# Tuning an antibody against a bacterial toxin

The target is a bacterial toxin: MPKYILSTEAQNSLKGIQKFSKENFGKNRTKLYLEELRKQLKALAENPSLGVVREDLKVGFYSHFTGSHTIYYRIPPEYIDIIDVLHQSMDPSRHISN

The starting antibody, numbered sequentially along each chain: VH: QVQLQQSGADLVRPGASVKLSCTASGFIFTHYFIHWVKQRPEQGLEWIGRIYPKDGATKYAPKFQDKATLTADTSSNTAYLQLSSLTSEDTAVYYCGRGHHFESWGQGTTLTVSS VL: DIVMTQSQKLMSTSVGDRVSITCKASQIVDIDLAWYQQKPGQSPKPLIYLASSRFTGVPDRFTGSGSGTDFTLTINNVQSDDLADYFCLQADKLPLTFGAGTKLELK

Structure prediction before any mutation:
């Protein structure tokens, strides 16, 4: 029942995270990190209130900080919609539309 | 099953206050915004405001800022709309809704303000 | 405030027809647009969210399209049960605002 859907932007961002992490930290550390991110995405699908309201970005938007990255999402009727996953140093207003 | 059960119809006099209720079931009350709207035949639907039950944070449409007060009681899973200084312009059907997509609506509460 | 305009207040149709109801926003609202059906004495029934996604249980003959400012609800193969008021909602910016509605009736 609880599920999340990755937007095209979120999929591309996760691919970029994987590539950067392999190039800088190696294959094994990257695997563990992506597994942790996936656990956070599943936790959000089970409890969407883990994040904070981000109406400064857009009505109905939320964010959830995971240490190195922040997951941006909204809550349509039957799932959570993962808008993007951005490194903590990035400005979400420049990467998330409207 | 997601449900929003609203309080029954009310008849009140001008100048009084009224508190309308919206009791949630079938979902975790603190996870979703609760919105309120006013409907009159000639005016259509007007958004009054919304509350986030997790922390009680509210936002109001400017025209309702001094008319409406939104509260929530997480122990009873109930959101409230209080309307003050009632006039005939407040005669309407009031709905509560869950989420920014209004994916669930209460059945409506008819408020009649009459002398 | 973002004004949502439904230019047709009343539309006459026949069972089996294809009907398009329009909603125009005074500012860009991206895809944060929903459609509702309402019959007399009843609460609104959700039809479409995020411009084109059907709520659970809504028949395939209801389709939504558009983005930005111009949105359309299309009803294919109109049934007598579809005779109702239809209105849009923008959920991009506060205050949330509704269209005034389009009533669908038989010719």
């Amino acid at each position: 029942m609880p599920k999340y859907i990755l937007s095209t932007e979120a999929q591309n961002s996760l691919k970029g995270i994987q590539k950067f992490s392999k190039e800088n930290f190696g294959k094994n550390r990257t695997k563990l990190y992506l597994e942790e991110l996936r656990k956070q995405l599943k936790a959000l699908a089970e409890n969407p209130s883990l994040g904070v309201v981000r109406e400064d970005l857009k009505v109905g938007f939320y964010s959830h900080f995971t240490g190195s990255h922040t997951i941006y999402y909204r809550i349509p009727p039957e799932y959570i919609d993962i808008i993007d996953v951005l490194h903590q140093s990035m400005d979400p207003s420049r990467h998330i539309s409207n | 099953q997601v449900q929003l059960q609203q309080s029954g119809a009310d008849l009140v006099r001008p100048g009084a206050s009224v508190k309308l209720s919206c009791t949630a079931s079938g979902f975790i009350f603190t996870h979703y915004f609760i919105h309120w709207v006013k409907q009159r035949p000639e005016q259509g639907l007007e958004w009054i405001g919304r509350i986030y039950p997790k922390d009680g944070a509210t936002k109001y449409a400017p025209k309702f800022q001094d008319k409406a007060t939104l509260t929530a009681d997480t122990s009873s899973n109930t959101a409230y709309l209080q309307l003050s200084s009632l006039t005939s312009e407040d005669t309407a059907v009031y709905y509560c809704g869950r989420g920014h997509h209004f994916e669930s609506w209460g059945q409506g509460t008819t408020l009649t303000v009459s002398s | 405030d973002i004004v949502m305009t439904q230019s047709q207040k009343l539309m006459s149709t026949s069972v089996g027809d294809r009907v398009s109801i329009t909603c125009k926003a005074s500012q860009i609202v991206d895809i944060d647009l929903a459609w509702y059906q309402q019959k007399p004495g009843q609460s609104p029934k959700p039809l479409i969210y995020l411009a084109s996604s059907r709520f659970t249980g809504v028949p395939d003959r209801f389709t939504g399209s558009g983005s930005g400012t111009d949105f359309t609800l299309t009803i294919n193969n109109v049934q007598s049960d579809d005779l109702a008021d239809y209105f849009c909602l923008q959920a991009d910016k506060l205050p949330l605002t509704f269209g005034a509605g389009t009533k669908l009736e038989l010719k």

Every structure and outcome here is computed, not measured.

## Step 1: VH Tyr32Trp/Phe33Ala and VL Phe55Asn/Leu94Asn

In the starting design, our first reference, VH Tyr32 grazes the toxin's Ile75 and Phe33 rests on its Val53 and Tyr62. VL Phe55 meets toxin Pro77, and Leu94 meets Val59. Would this variant outcompete the reference?

Result: No, it is predicted to lose, and its pose is uncertain. Removing three hydrophobic contacts at once is a plausible cause.

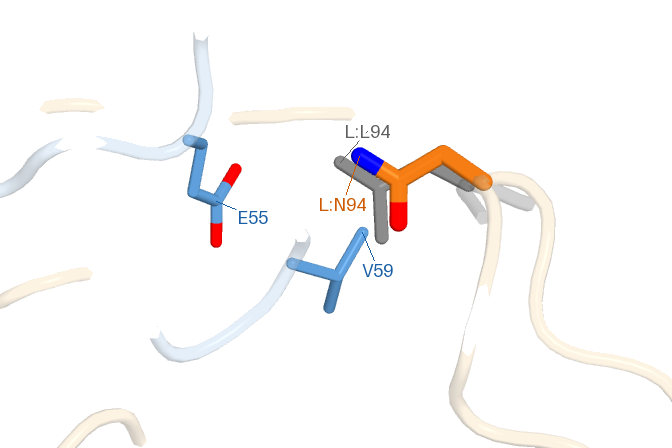
VL Leu94Asn near toxin Glu55 and Val59, with the old side chain gray, the new one orange and the toxin's residues blue. Only one of the repeated predictions is pictured each time, with dashes for its possible hydrogen bonds; the description keeps to bonds found in a majority of the models.

## Step 2: VH Arg98Phe and VL Asp92Glu

VH Arg98 brushes toxin Pro77, while VL Asp92 forms a salt bridge with Lys58. True or false: would these substitutions boost affinity?

Result: False; predicted affinity goes down. Glutamate keeps the charge, which may point toward the lost arginine, but no reliable pose emerges to settle it.

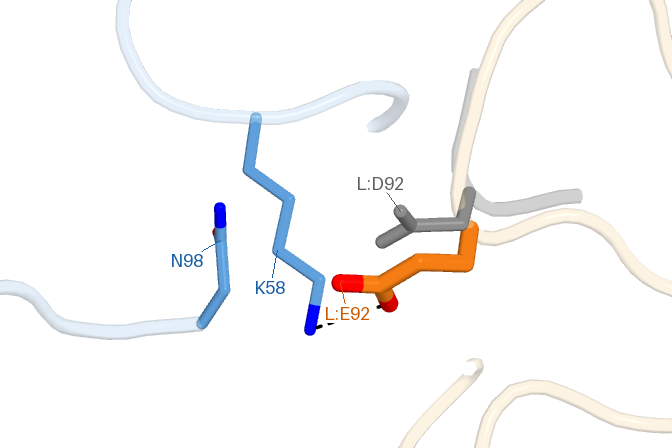
VL Asp92Glu near toxin Lys58 and Asn98.

## Step 3: VH Phe33Val and VL Lys93Phe

VH Phe33 lies against toxin Val53 and Tyr62; VL Lys93 just reaches Val59. Does this variant outperform the reference?

Result: No, it underperforms in the model, with no clear placement. Both variants that shrink Phe33 lose, suggesting its ring is needed, though neither changes it alone.

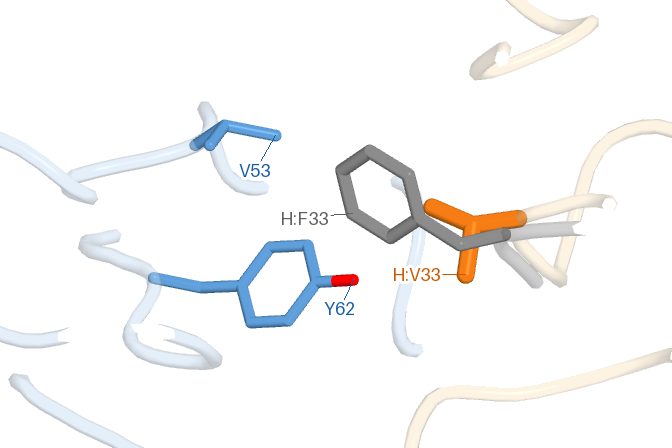
VH Phe33Val near toxin Val53 and Tyr62.

## Step 4: VH Tyr32Val and VL Leu50Met

VH Tyr32 skims toxin Ile75, and VL Leu50 leans on Pro76. Would this pair beat the reference?

Result: No, it is expected to lose. The pose is unresolved, and the old contacts offer no clear explanation.

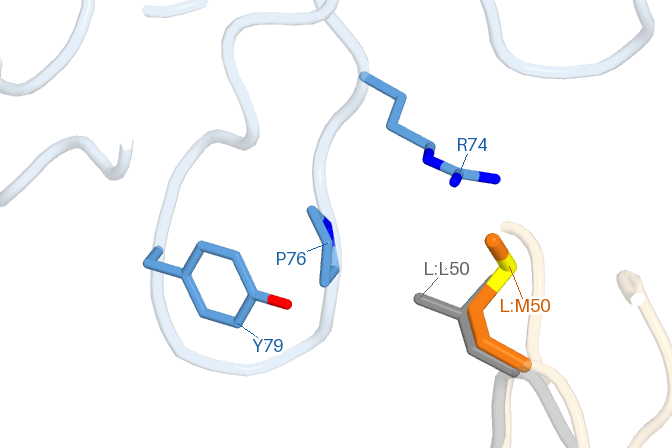
VL Leu50Met, laid onto the reference pose, near toxin Arg74, Pro76 and Tyr79.

## Step 5: VH His31Phe and VL Asp92Trp

VH His31, in CDR-H1, hydrogen-bonds to toxin Asn47 and Ser49. VL Asp92, in CDR-L3, pairs with Lys58. True or false: would two aromatic replacements raise affinity?

Result: True, predicted affinity rises sharply, making this the new reference. Phe31 sits against toxin Asn47, Pro48 and Ser49, and Trp92 against Lys58. Broad nonpolar contact may be worth more here than exposed polar bonds that compete with water, although the two contributions cannot be separated.

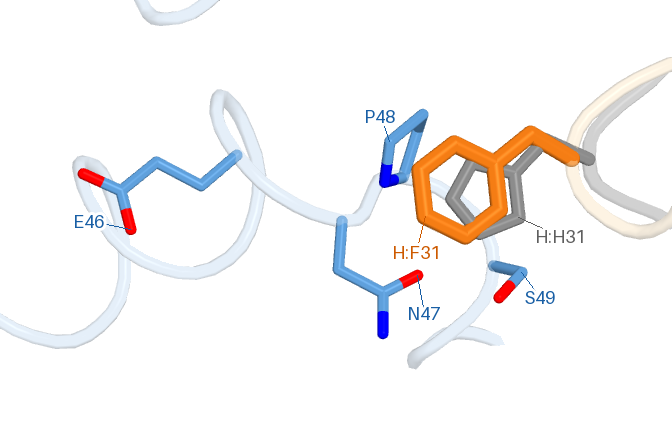
VH His31Phe near toxin Glu46, Asn47, Pro48 and Ser49.

## Step 6: VH Arg50Ile/His100Tyr and VL Asp32Asn/Thr56Tyr

VH Arg50 forms a salt bridge with toxin Glu55, and His100 touches Val59 and Gly60. VL Asp32 bridges toxin Lys58 and Arg74, while Thr56 grazes Glu78. Does this variant bind better than the reference?

Result: No, it is predicted to bind far worse and cannot be placed reliably. Neutralizing two salt-bridging residues is a likely contributor.

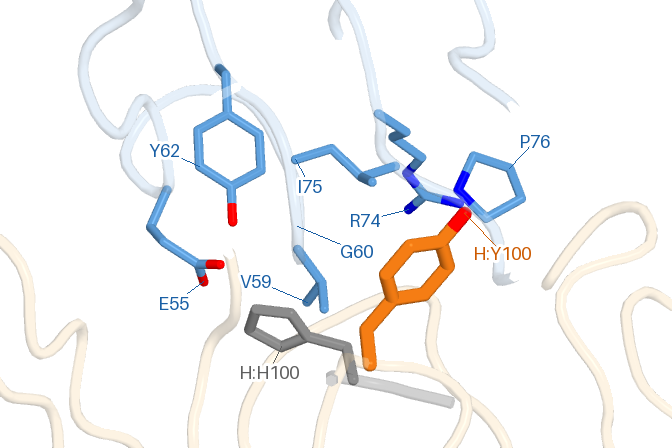
VH His100Tyr near toxin Val59, Gly60, Tyr62 and Arg74.

## Step 7: VH Tyr52Arg/His100Asp/His101Met and VL Trp92Asn

VH Tyr52 contacts toxin Val53. In CDR-H3, His100 meets toxin Val59 and Gly60, and His101 meets Pro76 and Pro77. VL Trp92 rests on toxin Lys58. Would this variant outcompete the reference?

Result: Yes, it is predicted to win and becomes the reference. Arg52 keeps the Val53 contact and hydrogen-bonds to the toxin backbone at Ser49 and Gly51. Asp100 hydrogen-bonds to toxin Tyr62, Met101 lies against Pro77, and Asn92 only brushes Lys58 and Val59. VH Tyr32 also gains contact with toxin Pro48, and VL Tyr49 with Pro76. The new hydrogen bonds may explain the gain, but no substitution earns sole credit.

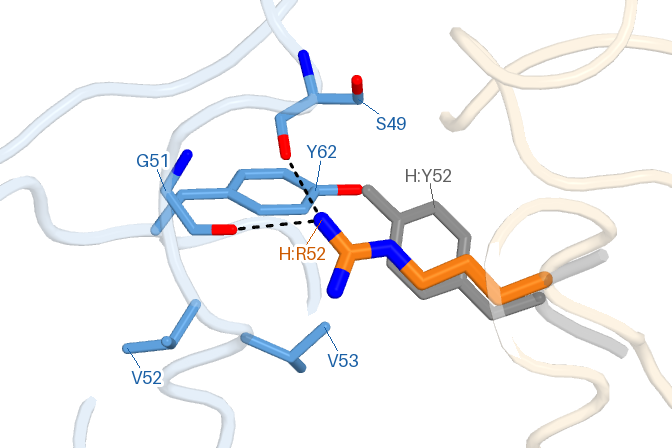
VH Tyr52Arg near toxin Ser49, Gly51 and Val53.

## Step 8: VH Glu103Leu and VL Asp32Asn

VH Glu103 touches toxin Pro77, and VL Asp32 pairs with Lys58 and Arg74. True or false: would these substitutions strengthen binding?

Result: False; computed affinity falls steeply, and the pose is doubtful. Asp32Asn now appears in two heavy losses, suggesting that the toxin's two positive side chains need a charged partner.

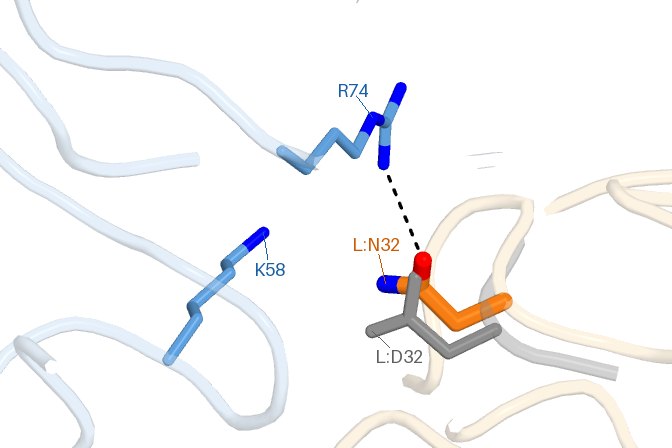
VL Asp32Asn near toxin Lys58 and Arg74.

## Step 9: VH Lys54His and VL Leu94Ala

VH Lys54 hydrogen-bonds to the backbone of toxin Ser49, and VL Leu94 covers Val59. Does this variant outperform the reference?

Result: No, it underperforms badly in the prediction, without a settled pose. Both replacements are shorter and may fail to reach those partners.

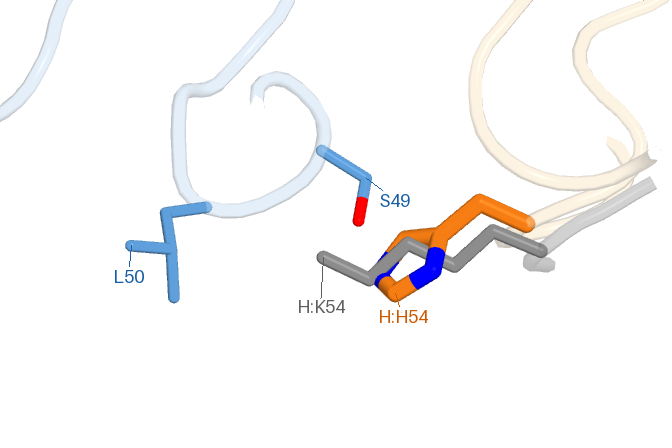
VH Lys54His near toxin Ser49 and Leu50.

## Step 10: VH Thr30Asn/Phe31Leu/Arg52Gln and VL Asp30Trp

VH Thr30 skims toxin Ser49, Phe31 covers Asn47 and Pro48, and Arg52 holds the Ser49 and Gly51 backbone beside Val53. VL Asp30 pairs with toxin Lys58. Would this variant beat the reference?

Result: No, it is expected to lose by a wide margin, with no dependable pose. Losing the ring, the arginine's reach or the salt bridge could each matter.

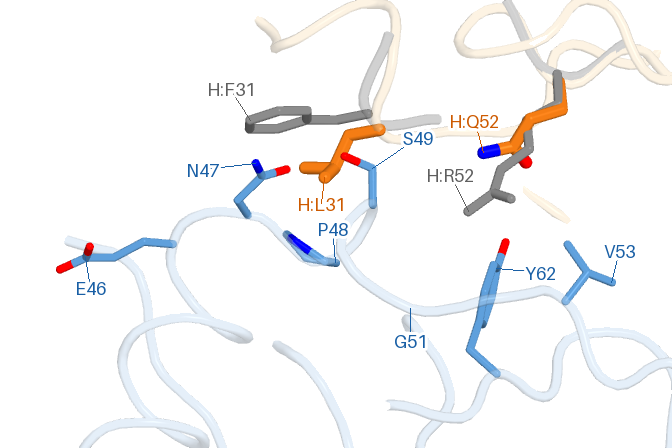
VH Phe31Leu/Arg52Gln near toxin Asn47, Pro48, Ser49, Gly51 and Val53.

## Step 11: VH Lys59Arg and VL Asp30Trp/Tyr49Val/Ala91Val

VH Lys59 forms a salt bridge with toxin Glu55, and VL Asp30 forms one with Lys58. VL Tyr49, a framework residue, spans toxin Pro76, Pro77 and Tyr79, while Ala91 grazes Val59. True or false: would this set boost affinity?

Result: False; predicted affinity drops sharply, and the placement is unclear. Giving up Asp30's charge and Tyr49's broad ring seems the likeliest cost.

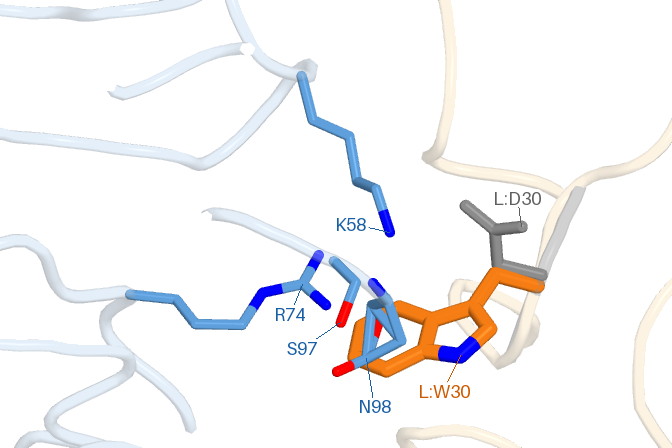
VL Asp30Trp, laid onto the reference pose, near toxin Lys58, Arg74, Ser97 and Asn98.

## Step 12: VL Asp30Thr/Asn92Asp

VL Asp30 pairs with toxin Lys58, while Asn92 lightly touches Lys58 and Val59. Does moving the negative charge improve binding?

Result: No, modelled binding is far weaker and the pose uncertain. All three variants lacking Asp30 lose heavily, and an acid at 92 apparently cannot stand in for it.

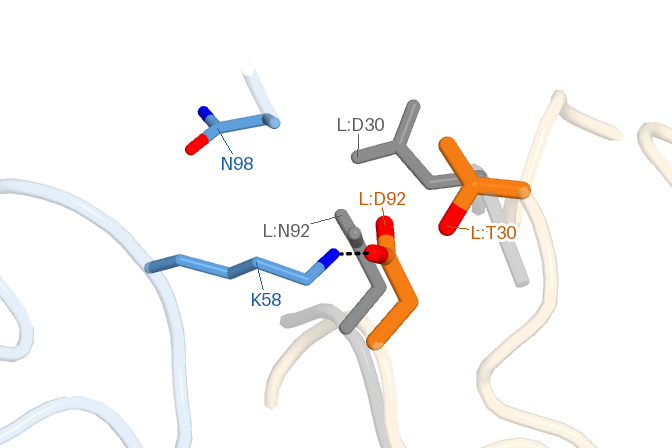
VL Asp30Thr/Asn92Asp near toxin Lys58 and Asn98.

## Step 13: VL Ile31Leu

VL Ile31, in CDR-L1, makes no steady contact with the toxin. Would its isomer outcompete the reference?

Result: No, it is predicted to lose heavily. Leu31 makes no steady contact either. VL Asp30 picks up toxin Asn98, but VH Tyr32 loses Pro48 and VH Asp100 loses its hydrogen bond to Tyr62. Different branching between two salt-bridging aspartates may reshape the loop and shift the whole fit.

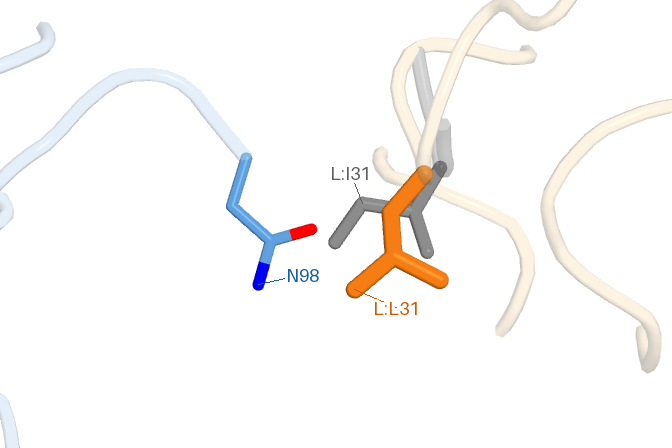
VL Ile31Leu near toxin Asn98.

## Step 14: VL Ala91Leu

VL Ala91, in CDR-L3, makes only glancing contact with toxin Val59. True or false: would leucine raise affinity?

Result: True, predicted affinity climbs substantially, and this becomes the reference. Leu91 only skims toxin Val59 and Arg74, but VH Met101 now rests against Arg74. The benefit may be indirect, with leucine bracing the neighboring loops. The losing variant in step 11 had valine here, but its other substitutions prevent a fair comparison.

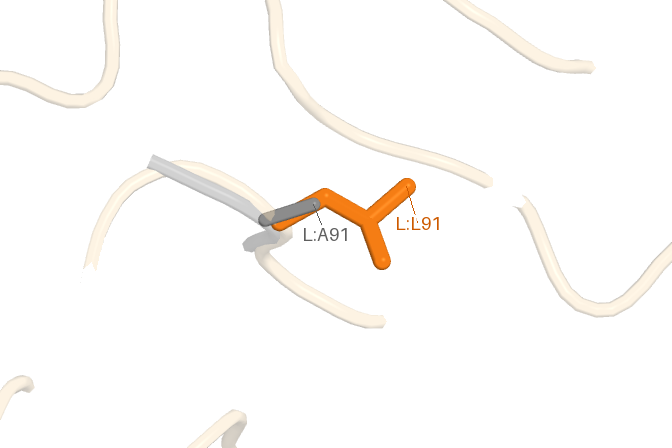
VL Ala91Leu, with no toxin residue close enough to be drawn.

## Step 15: VH Asp100His/Met101His and VL Leu33Val/Asn92Asp

VH Asp100 hydrogen-bonds to toxin Tyr62, and Met101 lies on Arg74 and Pro76. VL Leu33 has no steady toxin contact, and Asn92 brushes Lys58 and Val59. Does this variant outperform the reference?

Result: No, it is predicted to bind far worse. His100 returns to toxin Val59 and Gly60, His101 to Pro76 and Pro77, and Asp92 to its Lys58 salt bridge; Val33 stays out of contact. VH Lys54 and VL Leu50 add contacts with toxin Ser49 and Arg74, respectively, but VH Tyr32 and Phe33 lose Pro48 and Val53. Those losses and the missing Tyr62 hydrogen bond probably outweigh the gains.

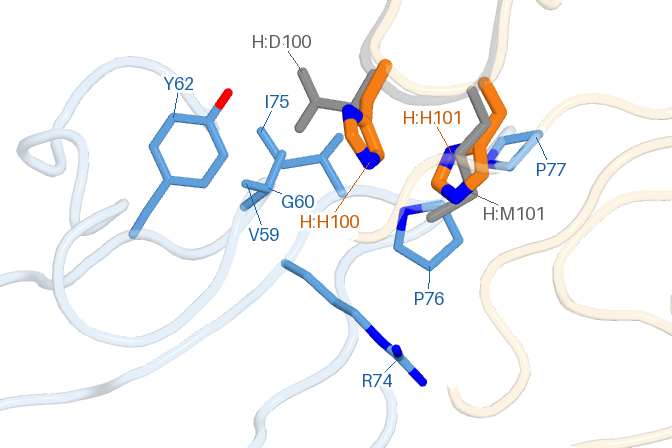
VH Asp100His/Met101His near toxin Val59, Gly60, Tyr62, Arg74, Pro76 and Pro77.

## What this toxin wants from a binder

The best design comes from step 14, carrying VH His31Phe/Tyr52Arg/His100Asp/His101Met and VL Ala91Leu/Asp92Asn. It is predicted to bind far better than the start, with a confidently modelled interface.

Its sequence: VH: QVQLQQSGADLVRPGASVKLSCTASGFIFTFYFIHWVKQRPEQGLEWIGRIRPKDGATKYAPKFQDKATLTADTSSNTAYLQLSSLTSEDTAVYYCGRGDMFESWGQGTTLTVSS VL: DIVMTQSQKLMSTSVGDRVSITCKASQIVDIDLAWYQQKPGQSPKPLIYLASSRFTGVPDRFTGSGSGTDFTLTINNVQSDDLADYFCLQLNKLPLTFGAGTKLELK

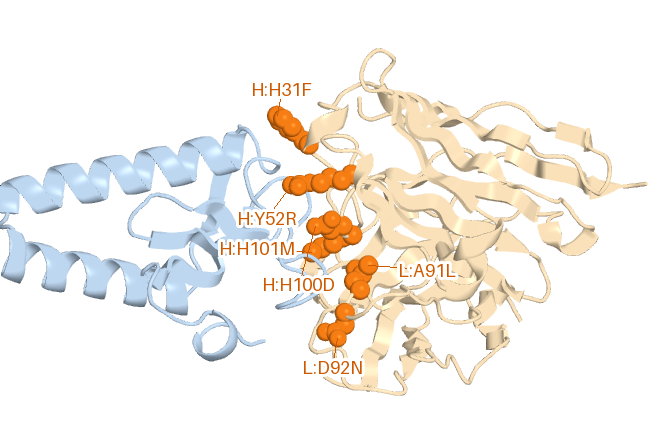
The final complex, with the toxin pale blue, the antibody pale orange and side chains that differ from the start as orange spheres.

The predictions favor matched charges: aspartates at VL 30 and 32 facing toxin Lys58 and, for Asp32, Arg74, plus VH Arg50 facing Glu55. They favor long donors, VH Arg52 and Lys54, reaching the toxin backbone around Ser49, and an acceptor, VH Asp100, for Tyr62.

Rings supply much of the packing: VH Phe31 and Tyr32 on toxin Pro48, VH Phe33 on Val53 and Tyr62, and VL Tyr49 and Phe55 on the Pro76–Pro77 loop. Aliphatic side chains complete the fit, with VH Met101 on toxin Arg74 and Pro76, VL Leu94 on Val59, and VL Leu91 in a likely supporting role.

The predictions discourage neutralizing those charges, shrinking those side chains or putting an acid back at VL 92, though most of that evidence comes from combined substitutions. The two isolated ones favor leucine at VL 91 and keeping isoleucine at VL 31, showing that residues with little or no toxin contact can strongly affect predicted binding.